# A nanobody interface with a YkgJ family cysteine cluster protein

The target is a YkgJ family cysteine cluster protein from Thermoprotei.

Target sequence: MRYFTWKRDYCTKCGKCCLETEMILLRSDIERIKSLGYDESFFVREIYGYKVLKNANGHCVFYNPLTKKCRIYPARPIGCRLYPIIYDEERGVTVDSYCPLANTVTKDELRRASRIIDKIVDELSRS

Starting nanobody, numbered sequentially: DVQLQASGGGSVQAGGSLRLSCVASQNSSGFYLMGWYRQVPGSQRERVALIRGGGTDYAGSVEGRFTISRDNAKNSIYLQMNNLKPEDSAVYYCRAGFFIIYWGQGTQVTVSS

Predicted starting complex, target first:
């Protein structure tokens, strides 16, 4: 599985998207994180029929704001792996300008992420 | 479905004030991330202000003049726009969500000299 490599070098210095997160969790994300030993009540919150990551003390429950590291980084939800690429209900797959790296997303990265995001949106619409 | 109802636009003279409101539907409560974007014809929507939890983020062009606020009991956000300038004229859109982004209908703001 290939990831957007530019995110690692910057994200360990930034962490904006982990502060007061609302990242959607797929069933597969939840199962993967539970396999690490976490109970759902620790990390899942519901909003408008979606399951999303919980915050504690102003940040994702898995994020350490002092070290700027995610303690489940290899098992991150698929949406966290794709961010800042997101889904706009009007325009489809797009880039979130809230992220400082938004301008560095290439058309090839966006195209590859689009196929993944279409599957995610399909899955969420069936629940 | 997520539904966002934006209102409060209008026409004012430069230096005036307007207050925009956006109400998320009852089935849409609980968003951490909400905000305001604006668009002039021929341009992309640009960020004006975001609010998440207790934190806010503003575009540099509006900082000090605009204030975003939230009333969780009413599932609403507001944009207080003071000292309006002609360059603030745009259609203003309410936005909610983080991974899946939802938009309200636009509300027109027109600032005349």
């Amino acid at each position: 599985m290939r990831y957007f490599t530019w995110k690692r070098d910057y994200c360990t210095k930034c962490g904006k998207c982990c502060l007061e997160t609302e990242m959607i969790l797929l069933r597969s994300d939840i199962e993967r994180i539970k396999s690490l030993g976490y109970d759902e009540s620790f990390f899942v919150r519901e909003i408008y029929g979606y399951k999303v990551l919980k915050n504690a003390n102003g940040h994702c429950v898995f994020y350490n704001p002092l070290t700027k590291k995610c303690r489940i980084y290899p098992a991150r939800p698929i949406g966290c792996r794709l961010y800042p690429i997101i889904y706009d209900e009007e325009r489809g797959v797009t880039v979130d300008s809230y992220c400082p790296l938004a301008n560095t997303v290439t058309k090839d990265e966006l195209r590859r992420a689009s196929r993944i995001i279409d599957k995610i949106v399909d899955e969420l619409s069936r629940s | 479905d997520v539904q966002l109802q934006a209102s409060g636009g209008g026409s004012v003279q430069a230096g005036g004030s307007l207050r925009l409101s956006c109400v998320a539907s009852q089935n849409s409560s609980g968003f951490y991330l909400m905000g305001w974007y604006r668009q002039v014809p021929g341009s992309q929507r640009e960020r004006v202000a975001l609010i998440r939890g207790g934190g806010t983020d503003y575009a540099g062009s509006v900082e000090g003049r605009f204030t975003i606020s939230r009333d969780n009991a009413k599932n609403s956000i507001y944009l207080q726009m003071n000292n309006l300038k002609p360059e603030d004229s745009a259609v203003y859109y309410c936005r909610a969500g983080f991974f899946i982004i939802y938009w309200g209908q636009g509300t027109q703001v027109t600032v005349s000299s």

All structures and effects on binding described here come from computation, not experiment.

## The CDR loops and the target's central surface

The first mutant combines L50F in CDR2, where leucine rests on target Y98, with I100Q in CDR3, where isoleucine contacts target I24 and Y87. It ranks far lower than the starting design. No reliable pose emerges, so crowding at 50 and lost hydrophobic contact at 100 are only possibilities.

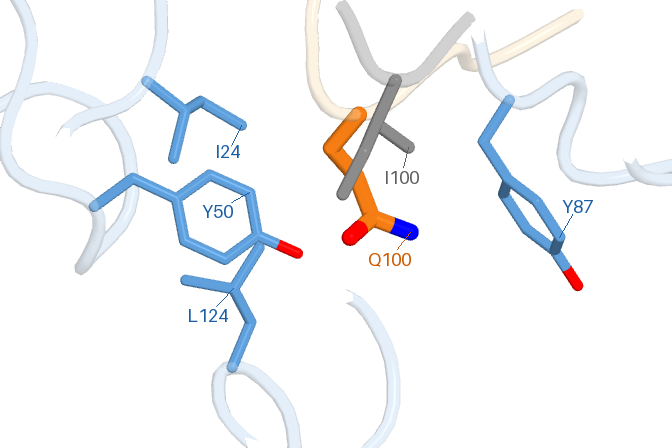
I100Q overlaid on the earlier pose near target I24, Y50 and Y87, with the old side chain gray, the new one orange and target residues blue. The close-ups each come from a single predicted structure, whose polar contacts are dashed; a bond that most other predictions lack is treated as absent in the text.

L33I changes a CDR1 residue that grazes target E22, while R52Q replaces a CDR2 arginine that contacts target E20 and hydrogen-bonds to Y98. The pair is predicted to be neutral. I33 settles against E22 and Q52 keeps only E20, so gain and loss may cancel.

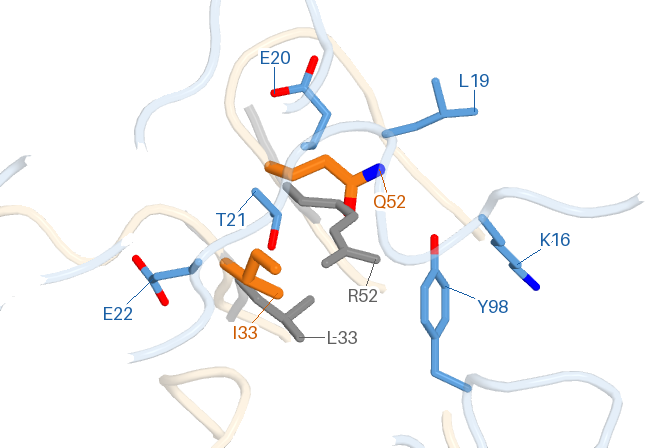
R52Q and L33I near target E20, E22 and Y98.

Y32H alters a residue whose backbone bonds to target E22, and F98T replaces a ring lying against target C17, E22, M23 and Y83. Together they are predicted to impair binding. H32 adds hydrogen bonds to target E20, R45 and N55, but T98 retains only E22. The lost packing probably outweighs the new bonds.

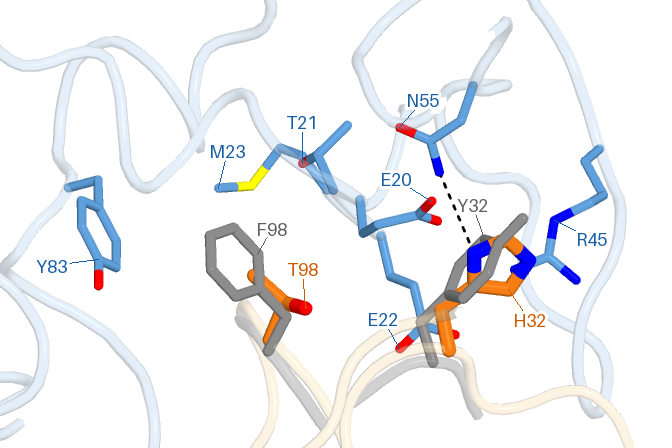
Y32H and F98T near target E20, E22, M23 and Y83.

G30A modifies a glycine bonded through its backbone to target R45, and Y102F removes a hydroxyl bonded to target Y50. The ranking hardly moves. A30 preserves its bond and F102 lies against Y50 and E89, suggesting that the hydroxyl is dispensable.

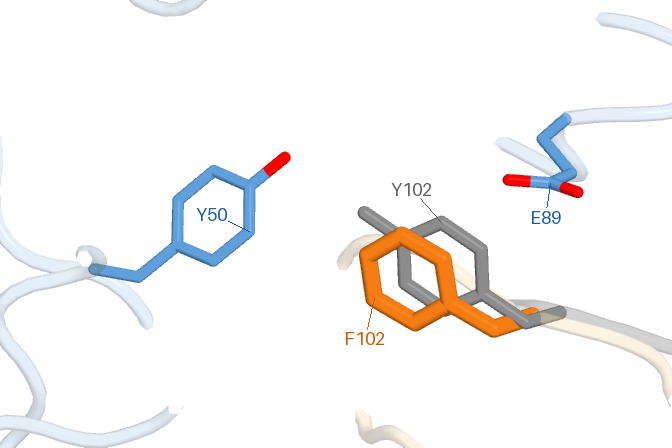
Y102F beside target Y50 and E89.

## CDR3 and the pocket around target I86

R95K shortens the salt-bridge partner of target D96. It accompanies F99Y, whose original ring sits among target M23, I24, G79, I86, I117 and I120. Predicted binding is essentially unchanged. K95 loses the bridge, while Y99 bonds to the target I85 backbone but gives up I117 and I120, perhaps an even trade.

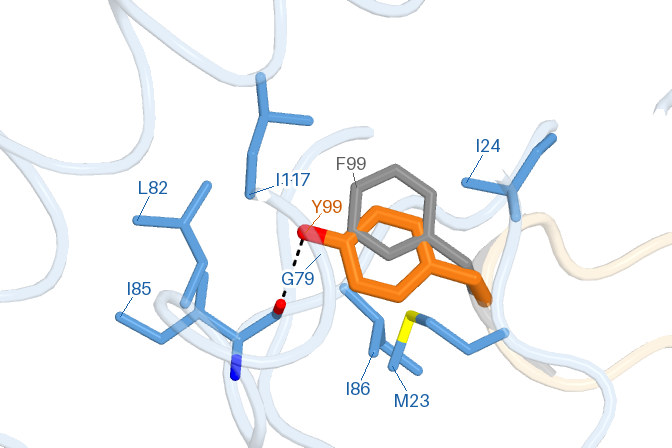
F99Y among target M23, I24, I85, I86 and I117.

F99W enlarges the same ring, alongside L33V and G55N at positions that only brush target E22 and E20, respectively. This mutant is predicted to bind more tightly and becomes the running best, carrying all three substitutions forward. W99 keeps the phenylalanine's contacts, adds packing on target Y87 and bonds to the I85 backbone. V33 and N55 remain marginal, so the indole is the likeliest contributor, though it is not tested alone.

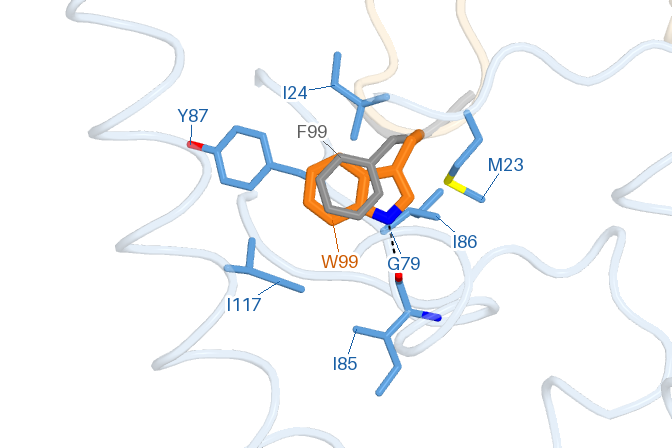
F99W among target M23, I85, I86, Y87 and I117.

Next, W99L replaces that pocket-filling indole, and V33T adds a hydroxyl at the fringe of target E20 and E22. The combination is predicted to destabilize the complex. T33 bonds to E22, but L99 loses the I85 bond and side-chain contact with Y87, I117 and I120. Leucine probably underfills the pocket.

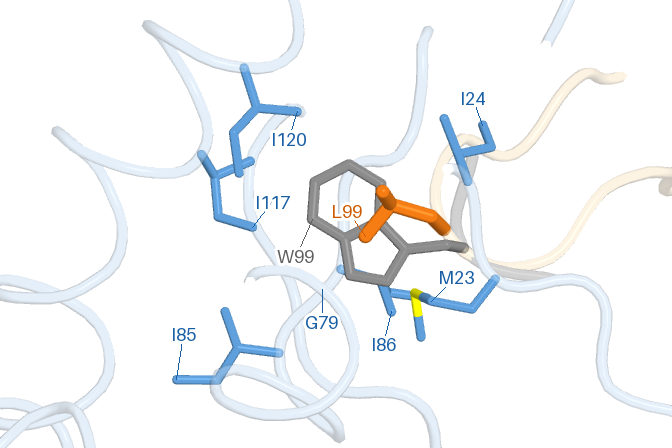
W99L among target M23, I85, I86, I117 and I120.

S28I and G97R enlarge small residues that skim target Y48 and E22, respectively. The mutant falls far below the running best. Without a dependable pose the cause is unclear, although arginine may not fit at 97 or may distort CDR3.

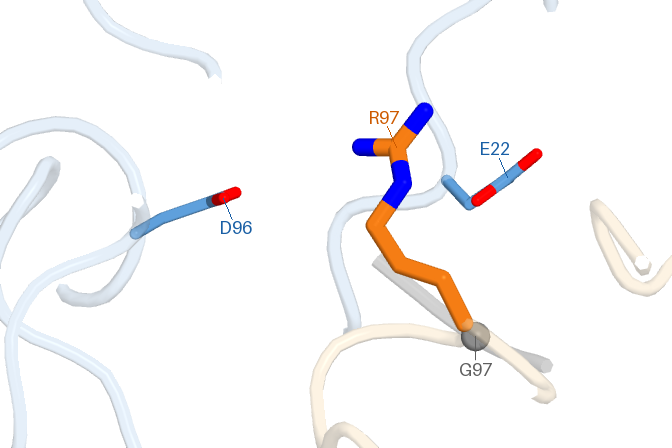
G97R near target E22 and D96.

R95I, W99R and I100Q alter the bridge to target D96, the pocket residue and a contact now made with target Y50. They are predicted to be strongly deleterious, and the pose becomes uncertain. Burying a charge in the hydrophobic pocket is plausibly costly, but I100Q also appears in an earlier steep drop.

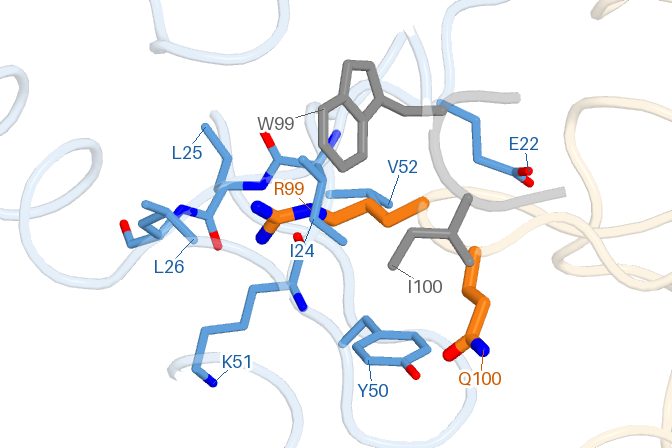
W99R and I100Q overlaid on the earlier pose, with target E22, I24, L26 and Y50.

## The patch around target E20 and E22

D57M changes a CDR2 residue touching target Y98, and F98K replaces the ring against target C17, E22, M23 and Y83. Weaker binding is predicted. M57 makes no lasting contact, and K98 bonds to the target backbone at C17, L19 and E20 but leaves M23 and Y83. Binder R95 also loses its bridge. Again, polar bonds seem a poor exchange for the ring's packing.

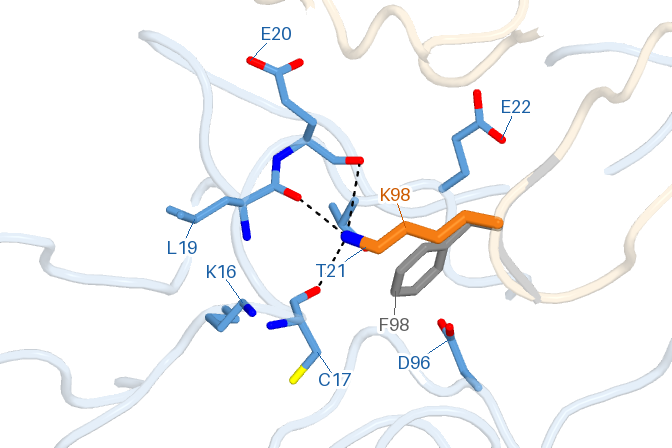
F98K near target C17, L19, E20 and E22.

N27T changes a residue with no steady contact, Y32F a ring touching target E20, E22, R45 and N55, and D57H the neighbor of target Y98. This mutant ranks lower. H57 still meets Y98, but F32 loses packing on E20 and E22, while binder R95 parts from D96 and F98 from C17. These scattered losses may add up.

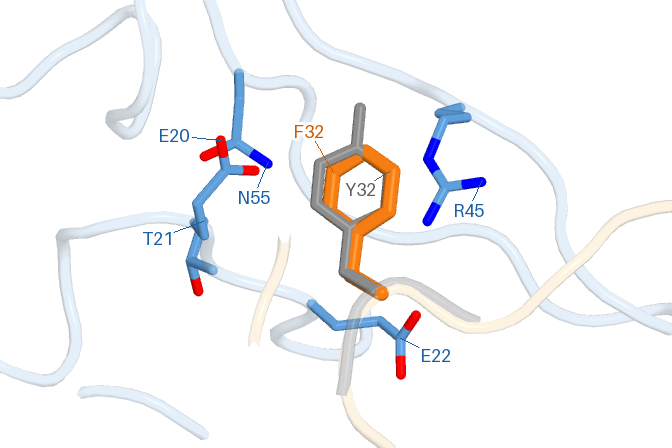
Y32F near target E20, E22, R45 and N55.

S28R and Y32R put arginines at the edge of target Y48 and in place of the ring beside target E20 and E22. Their predicted effect is neutral. R28 stays peripheral, and R32 forms a salt bridge with E20 but approaches target R45, so repulsion may offset attraction.

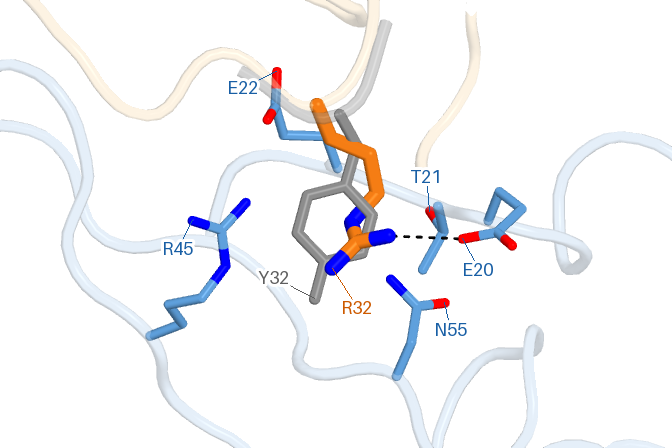
Y32R near target E20, E22 and R45.

G30D adds a charge where glycine lightly meets target E22, R45, I47 and Y48, and F98W enlarges the ring against target M23 and Y83. The pair is predicted to impair binding. D30 makes little contact. W98 keeps the old packing, adds target T21 and bonds to D96, but binder R95 loses D96 and L50 loses target Y98. The larger ring may disturb its neighbors.

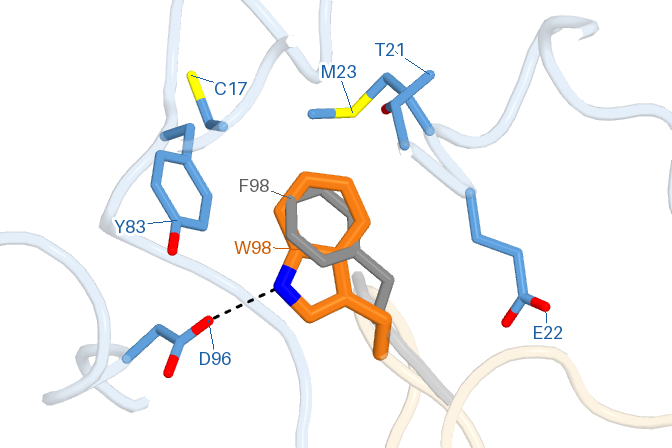
F98W among target T21, M23, Y83 and D96.

## CDR2, CDR1 and their neighbors

R52Y replaces an arginine now bonded to the backbone of target K16 and L19. With it come G54Y, at the margin of target E20, and D57N, against target Y98. Binding is predicted to be much weaker. No trustworthy pose results; the added rings may overcrowd CDR2.

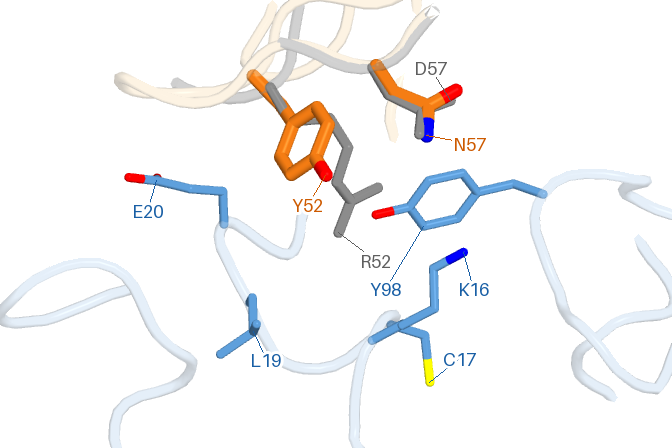
R52Y and D57N overlaid on the earlier pose near target K16, L19 and Y98.

R52I replaces the same backbone-bonding arginine, while N55Y enlarges a binder residue that grazes target E20. This mutant also ranks far lower, with no convincing pose. Isoleucine's side chain cannot donate hydrogen bonds, but since R52Q was tolerated without those bonds, its shape or the added tyrosine may matter too.

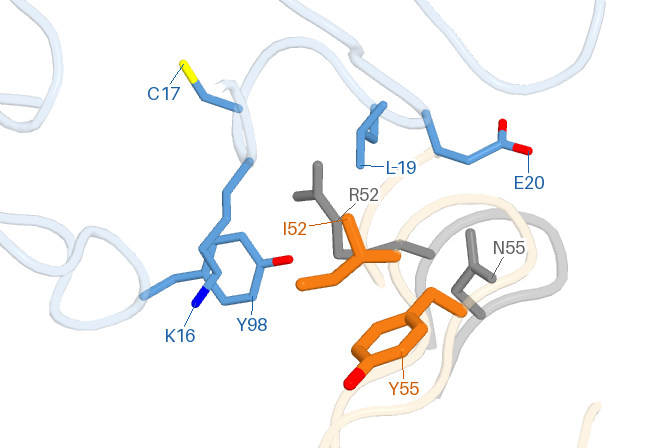
R52I and N55Y overlaid on the earlier pose near target K16, L19 and E20.

S28Y and F31K change CDR1 residues that respectively skim and rest on target Y48, while I100F changes the contact with target Y50. They are predicted to be deleterious. Y28 takes over Y48, K31 scarcely reaches the target, and F100 shifts to Y87. Binder Y32 loses its backbone bond to E22, suggesting an unfavorable CDR1 rearrangement.

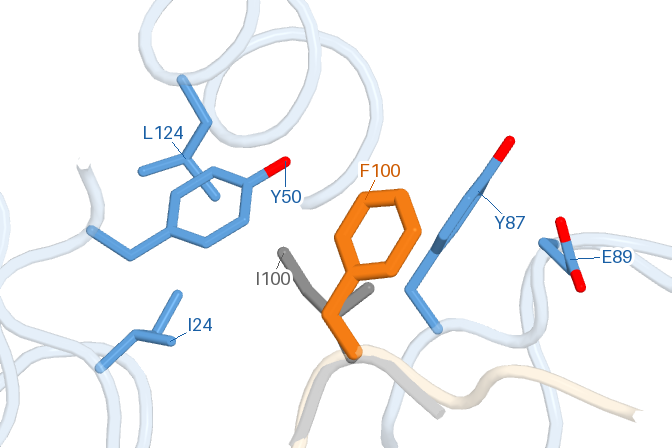
I100F near target I24, Y50 and Y87.

Y32N shrinks the ring touching target E20, E22, R45 and N55, and R52K swaps the cation bonded to the target K16 and L19 backbone. The mutant is predicted to bind far more tightly, and both substitutions are kept. N32 bonds to the E20 backbone and retains the E22 backbone bond. K52 preserves the arginine's bonds and adds packing on E20, while binder D1 and V2 gain backbone bonds to target Y48. Slimmer polar side chains may allow a closer fit, though their separate contributions are unknown.

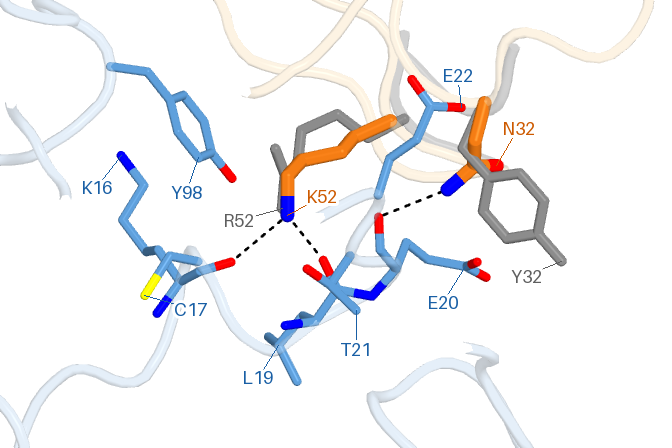
Y32N and R52K near target K16, L19, E20 and E22.

## The whole interface

The best design overall carries Y32N, L33V, R52K, G55N and F99W. It ranks far higher than the start, with a confidently predicted interface.

Final sequence: DVQLQASGGGSVQAGGSLRLSCVASQNSSGFNVMGWYRQVPGSQRERVALIKGGNTDYAGSVEGRFTISRDNAKNSIYLQMNNLKPEDSAVYYCRAGFWIIYWGQGTQVTVSS

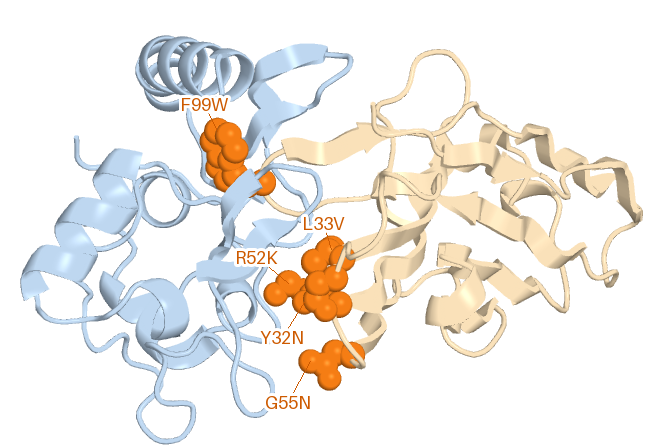
The final complex, with the target pale blue, the binder pale orange and side chains that differ from the start as orange spheres.

## What the target wants

The predictions favor a large aromatic at binder position 99, preferably tryptophan, filling the hydrophobic pocket and bonding to the target I85 backbone. They favor phenylalanine at 98 and isoleucine at 100, with the backbones of 99 and 101 paired to target Y87 and E89.

Near target K16 through E22, the preferred combination is asparagine at 32 and lysine at 52, both bonding to the target backbone. Binder R45, D57 and R95 form salt bridges with target E90, K16 and D96, respectively, and binder W103 contacts target D88, though none is shown to be essential.

Lower-ranking mutants argue against replacing F98, putting leucine or arginine at 99, glutamine at 100 or arginine at 97, and adding bulky hydrophobic residues to CDR2. Because substitutions always come in groups, these preferences remain inferences.